# Side-chain replacements in a minibinder for an ArsR family regulator

Our target was an ArsR family transcriptional regulator.

Target sequence: MNDYKNQILEILKNSEQPMDVEKIREAAGIGNWNTALKHLLELKLQGIIEGQKTTKSWVFWIKKEASER

Starting minibinder: SEMILLKPLKDAGIEAIIEREGGKYLVMIFDYGPDAKDPDDAPDGPMREVEVDSREEALRLARSRFAARGVTEYEVIESEAQQ

Computed backbone of the complex, before any changes:
Amino acid sequence: MNDYKNQILEILKNSEQPMDVEKIREAAGIGNWNTALKHLLELKLQGIIEGQKTTKSWVFWIKKEASER
Amino acid sequence: SEMILLKPLKDAGIEAIIEREGGKYLVMIFDYGPDAKDPDDAPDGPMREVEVDSREEALRLARSRFAARGVTEYEVIESEAQQ
């Protein structure tokens, strides 16, 4: 089974800026945009990452603050 | 923001995520088809996005899509980020 969530977390840890779903999809080797987005939203729901919908997509990042937003 | 995940208790090729943003609720239906069982590895399913004005309407929309797939039992998982 692919563990896309771990791959996504490594990618976001190495990024200095919020990344959009397509860039995360490409970096993680995920073949489907919807699959990438679902994993990202699940991580966001768990409080592990943050994300925000943009006009055409979503951007995600790892929170560095001591408290949740 | 407030998030809600609706996940069928048995794999049914469909999941829904609802997120509250700026007074609206975004309902995201991840539909992988009735034959798909693993949402992590089901590239064929189209996603649908609908914005609605209330939490109840968002839940009703997601439940309607589940009912159309024959799903009547599902987990409701909510984020703790309430404002």

Every structure and outcome here was predicted by computation, and none was checked by experiment.

## Met3 to Trp

We began with Met3 to Trp, on the binder's first strand, where the methionine lay against the target's helical residues Leu41, Lys44 and Leu45. Next to the starting design, our first reference, this variant was predicted to bind far worse. No reliable bound arrangement emerged, perhaps because a rigid indole could not fit where a flexible chain had.

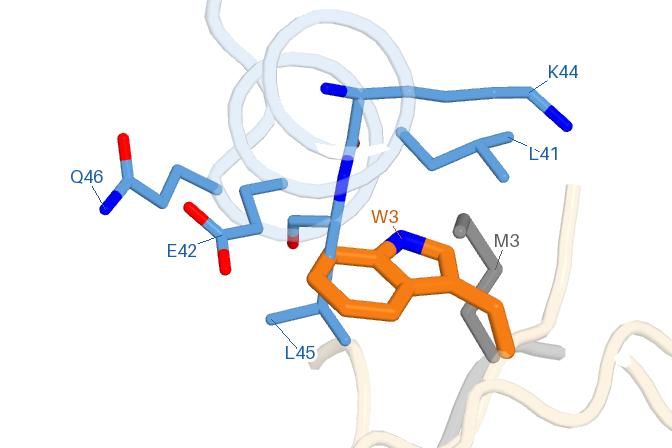
Met3 to Trp laid onto the earlier design's pose, with the old side chain gray, the new one orange, and target residues including Leu41, Lys44 and Leu45 blue. Here and below, any dashes link polar atoms that lie close in one sampled model; the text goes by what most predictions agree on, which may be fewer bonds.

## Asp44 to Phe and Gly45 to Asn

Two replacements came together in a binder loop. Asp44 only grazed target Asn32, while Gly45 made a backbone hydrogen bond to target Asn34. With both in place, predicted binding was stronger, and this variant became the reference.

Asn45 kept the backbone bond, rested against target Asn34 and hydrogen-bonded to target Thr35, while Phe44 remained peripheral. Elsewhere, binder Glu15 settled against target Lys38, and binder Phe30 and Met47 lost touch with target Leu41 and Leu37, respectively. The new amide plausibly helped, but neither replacement was tested alone.

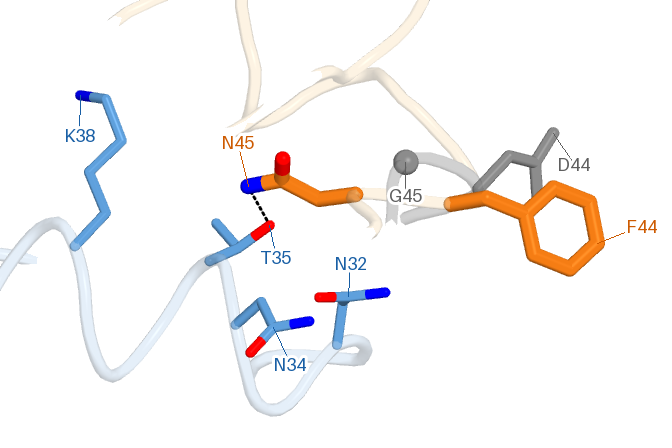
Asp44 to Phe and Gly45 to Asn, with target Asn32, Asn34, Thr35 and Lys38.

## Met28 to Gly and Phe44 to Trp

Met28, on the binder's third strand, covered target Leu41 and Trp58, whereas binder Phe44 just brushed target Asn32. Introducing glycine and tryptophan sharply lowered the predicted affinity. The complex could not be modelled with confidence. Stripping away a hydrophobic side chain seemed the likelier cause, though the larger loop residue may have contributed.

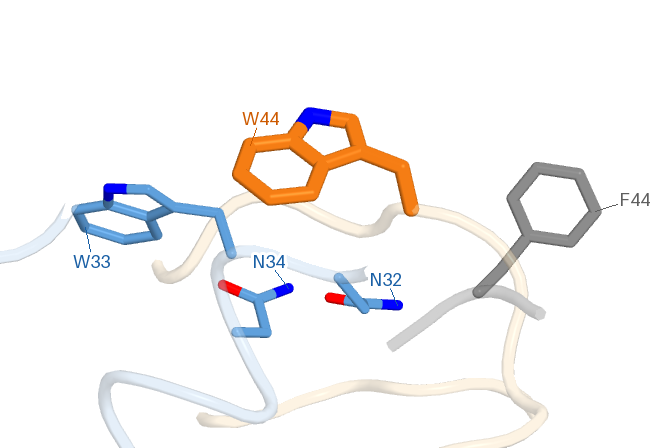
Phe44 to Trp, with target Asn32, Trp33 and Asn34.

## Phe30 to Leu

Further along that strand, binder Phe30 lay against target Asn34 and Lys38. Next to the reference, the leucine variant was predicted to bind far worse. It found no dependable placement, suggesting that a smaller, branched hydrophobe could not stand in for the flat ring.

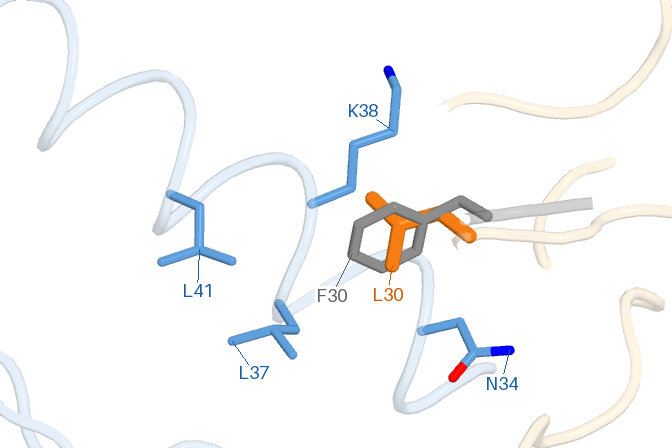
Phe30 to Leu, with target Asn34, Leu37, Lys38 and Leu41.

## Asn45 to Tyr and Ile77 to Tyr

Binder Asn45 hydrogen-bonded to target Asn34 and Thr35, while Ile77, on the binder's fifth strand, hardly reached target Leu45. With both tyrosines in place, computed binding was about the same, so the reference stood.

Tyr45 retained those partners, adding contact with target Asn32 and a bond to the Thr35 backbone. Binder Ala42 and Pro43 gained backbone hydrogen bonds to target Asn32, and Tyr77 stayed marginal. The contacts did not explain why no gain followed.

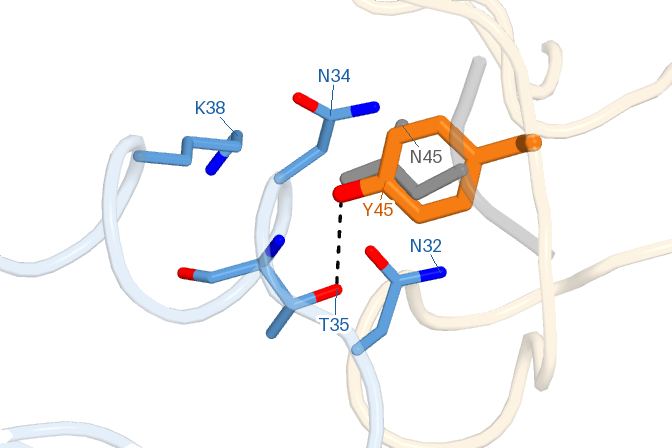
Asn45 to Tyr, with target Asn32, Asn34, Thr35 and Lys38.

## Asn45 to Tyr

What about Asn45 to Tyr alone, at the binder's link to target Asn34 and Thr35? Introducing it left the predicted affinity about level, and it was not retained. Tyr45 made the same contacts as before, and binder Pro43 again bonded to target Asn32. Apparently either an amide or a phenol could serve this polar patch.

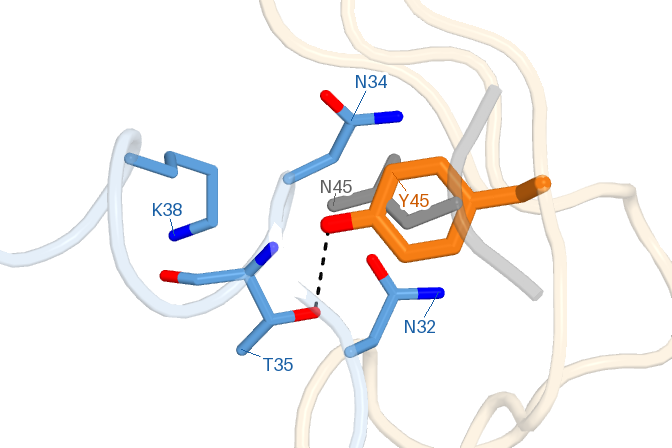
Asn45 to Tyr as a single replacement, with target Asn32, Asn34, Thr35 and Lys38.

## Ile77 to Leu

Binder Ile77, at the fringe of target Leu45, next became its isomer. Compared with the reference, the leucine variant was predicted to bind equally well, and it was set aside. Leu77 also only skimmed Leu45, so the shifted branch probably had little to act on.

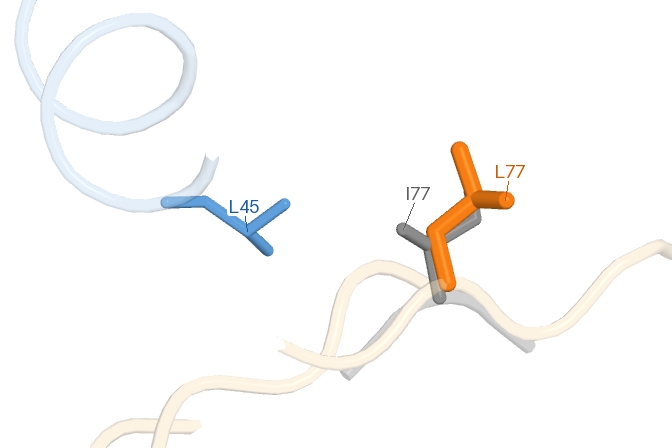
Ile77 to Leu, with target Leu45.

## Glu15 to Tyr

Glu15, on the binder's second strand, lay against target Lys38 and formed a salt bridge with it, despite the like charge of target Glu42 nearby. With tyrosine in place, modelled binding was much weaker than for the reference.

The ring still touched Lys38, but the salt bridge was gone. Binder Asn45 also lost its packing with target Asn34 and its bond to target Thr35. The charge pair was probably worth more than any relief from repulsion.

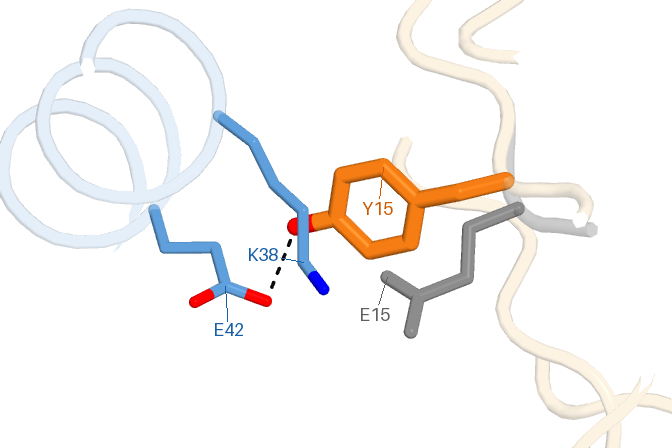
Glu15 to Tyr, with target Lys38 and Glu42.

## Ser79 to Phe

Ser79, in a loop near the binder's end, sat against target Leu45. Introducing phenylalanine greatly lowered the expected affinity. No trustworthy complex resulted; although a leucine would ordinarily welcome a hydrophobic neighbor, there may have been no room for a ring.

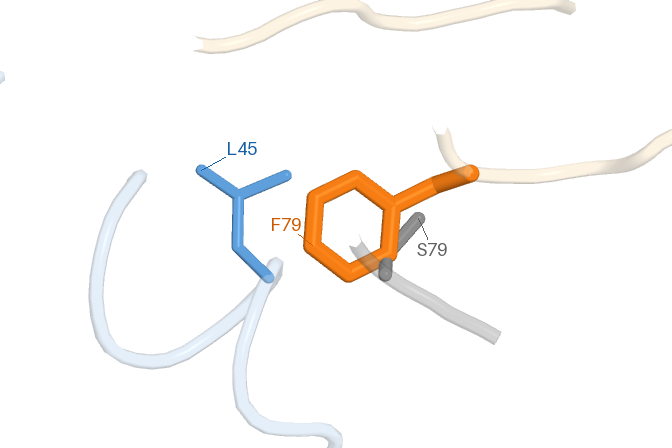
Ser79 to Phe, with target Leu45.

## Leu26 to Tyr and Asn45 to Lys

Leu26, on the binder's third strand, met the target's strand residues Lys53 and Trp58, while binder Asn45 held target Asn34 and Thr35. Next to the reference, this double variant was predicted to bind far worse.

Neither new side chain kept a consistent hold on the target, although binder Tyr32 gained contact with target Lys38. Extra bulk at position 26 or positive charge at position 45 could each have disturbed the fit.

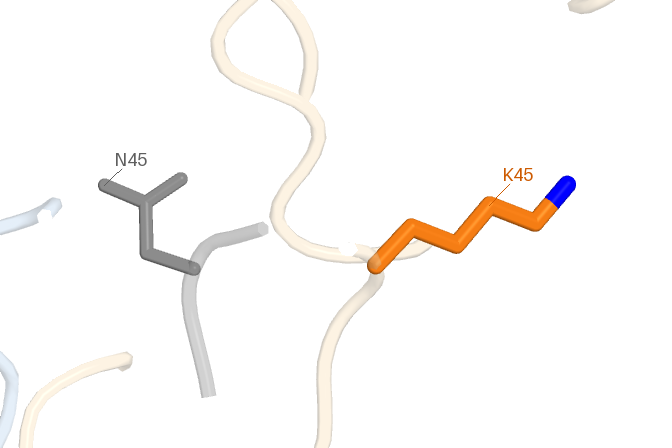
Asn45 to Lys, with the old binder laid onto the new pose and no target residue near enough to draw.

## Phe30 to Gln

We returned to binder Phe30 and its contacts with target Asn34 and Lys38. With glutamine in place, predicted binding was far weaker than for the reference. The binder's position became uncertain, and, as with leucine, losing the broad aromatic face was a reasonable explanation.

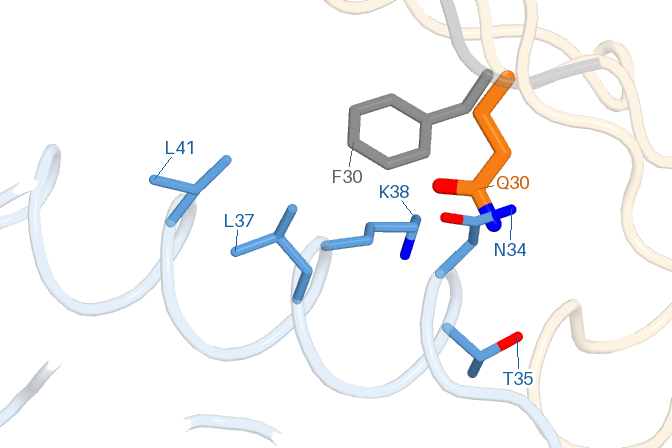
Phe30 to Gln, with target residues including Asn34, Leu37 and Lys38.

## Phe30 to Ile and Asn45 to Arg

Both binder residues touched target Asn34, with Phe30 also reaching target Lys38 and Asn45 bonding to target Thr35. Introducing isoleucine and arginine steeply lowered the computed affinity. There was no convincing complex to inspect. The earlier variants suggested that losing the ring was enough, leaving the arginine's role unknown.

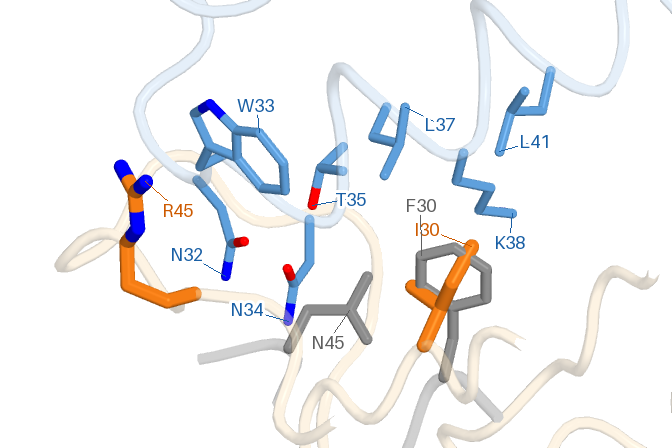
Phe30 to Ile and Asn45 to Arg, with target residues including Asn34, Thr35 and Lys38.

## Ile77 to Arg

Here a charged side chain replaced binder Ile77, which scarcely met target Leu45. Next to the reference, the arginine variant was predicted to bind about as well, and it was not adopted. Arg77 did lie against Leu45, but the position's tolerance suggested that it contributed little.

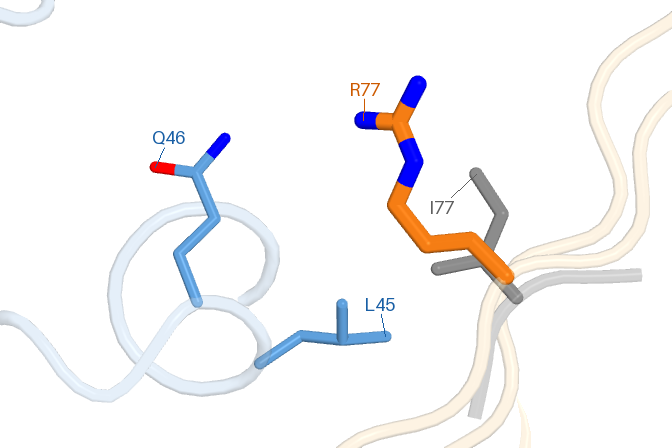
Ile77 to Arg, with target Leu45 and Gln46.

## Ser79 to Val

Binder Ser79, beside target Leu45, now became valine. With this replacement in place, predicted binding was weaker than for the reference. Val79 preserved the contact, and the penalty was milder than with phenylalanine, consistent with a preference for something small or polar.

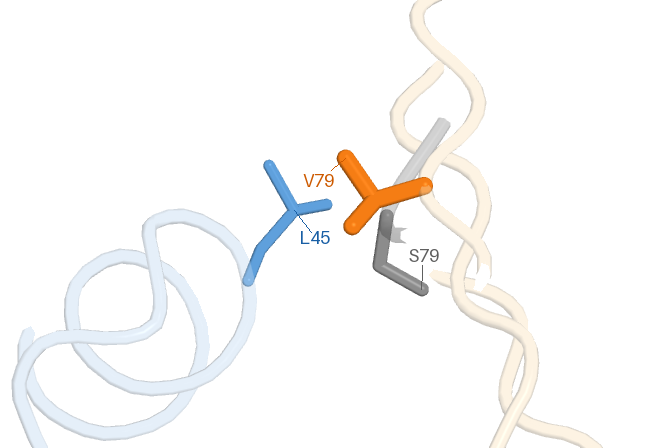
Ser79 to Val, with target Leu45.

## Leu5 to Glu

Leu5, on the binder's first strand, made only glancing contact with target Glu42 and Leu45. Introducing glutamate raised the predicted affinity, and this variant became the reference. Glu5 lay against target Glu42, bringing two negative charges together. Closer packing may have helped, but the contacts did not really explain the gain.

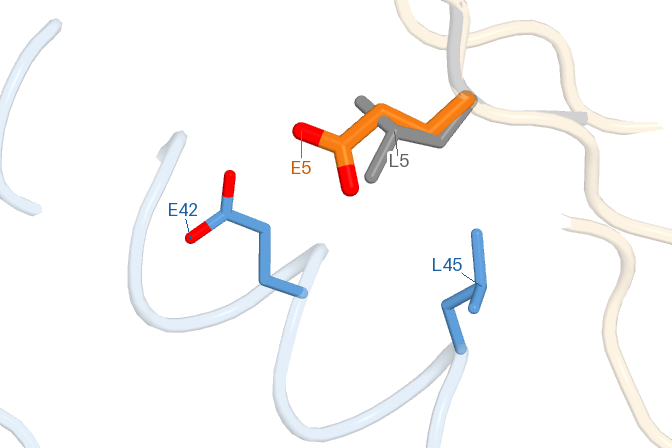
Leu5 to Glu, with target Glu42 and Leu45.

## Met3 to Thr and Phe30 to Tyr

Binder Met3 spanned target Leu41, Lys44 and Leu45, and binder Phe30 met target Asn34 and Lys38. Next to the new reference, this variant was predicted to bind far worse.

Thr3 hydrogen-bonded to Lys44 and touched Leu45 but lost Leu41. Tyr30 kept the ring's contacts and added a bond to the Asn34 backbone. Among other shifts, binder Asn45 lost its bond to target Thr35, and binder Glu49 its salt bridge with target Lys53. The new hydrogen bonds apparently could not repay the losses, though neither replacement could be blamed alone.

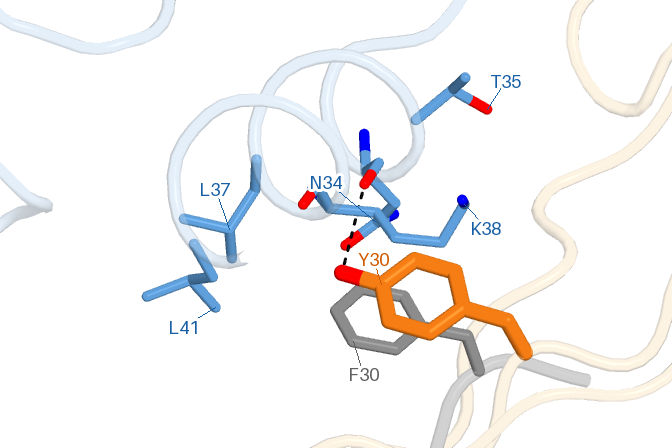
Phe30 to Tyr, with target residues including Asn34, Leu37 and Lys38.

## Phe30 to Tyr and Glu49 to Met

Binder Phe30, against target Asn34 and Lys38, now changed together with Glu49, which reached from the binder's fourth strand to pair with target Lys53. With both replacements in place, expected binding was much weaker than for the reference. No reliable arrangement appeared. The added hydroxyl, the removed charge or both could have been responsible.

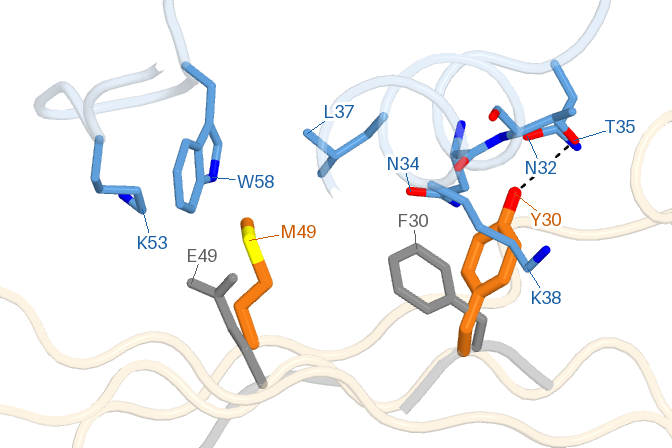
Phe30 to Tyr and Glu49 to Met, with target residues including Asn34, Lys38 and Lys53.

## Pro46 to Thr

Pro46, on the binder's fourth strand, lightly brushed target Asn34. Introducing threonine raised the predicted affinity, and the replacement was kept. Thr46 was just as peripheral, but binder Lys7 gained a salt bridge with target Glu42. Releasing proline's backbone constraint may have let the binder settle differently.

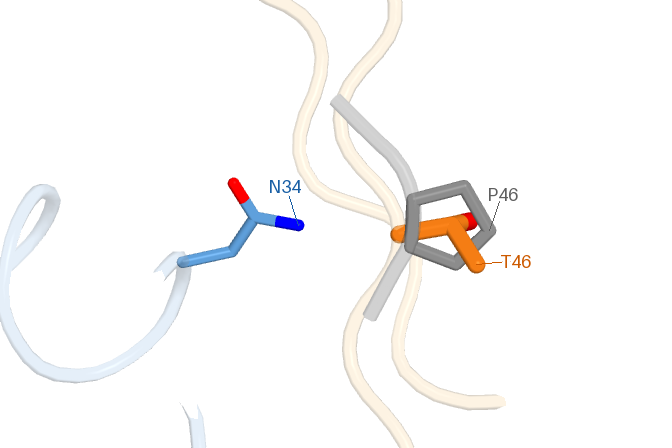
Pro46 to Thr, with target Asn34.

## What the predictions favored

The best design combined Leu5 to Glu, Asp44 to Phe, Gly45 to Asn and Pro46 to Thr. It was predicted to bind far better than the starting design, with a confidently modelled interface.

Final sequence: SEMIELKPLKDAGIEAIIEREGGKYLVMIFDYGPDAKDPDDAPFNTMREVEVDSREEALRLARSRFAARGVTEYEVIESEAQQ

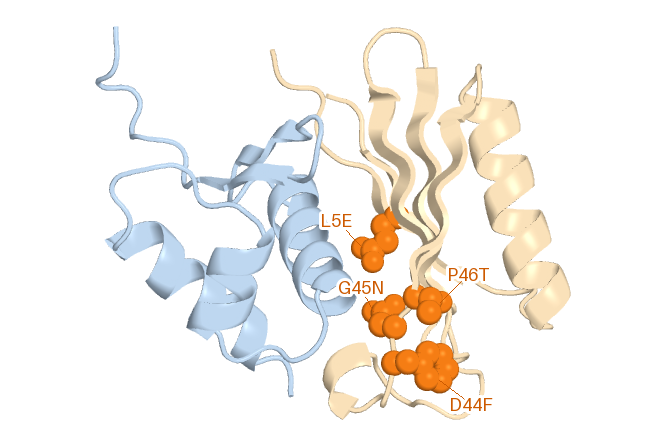
The whole final complex, with the target pale blue, the binder pale orange and side chains that differ from the start as orange spheres.

The predictions favored hydrophobic binder strands laid across target Leu37, Leu41, Leu45 and Trp58. That face used flexible methionines at binder positions 3 and 28, aliphatic Ile17 and Leu26, and a phenyl ring at position 30. Of these, only Met3 and Phe30 were probed by single replacements.

Around it, they favored complementary charges: binder Glu15 with target Lys38, which had the most direct support, binder Glu19 with target Lys44, and binder Lys7 with target Glu42. Binder position 45 suited a neutral hydrogen-bonding residue, Asn or Tyr, facing target Asn34 and Thr35. Glutamate at binder position 5 and threonine at 46 helped for less evident reasons, while position 77 accepted everything tried.

In the binder, the predictions argued against bulky rings at positions 3 and 79, valine at 79, losing the ring at 30 and giving up the acid at 15. Glycine at 28, tyrosine at 26 or 30 and positive charge at 45 were also suspect, although each appeared only alongside another replacement.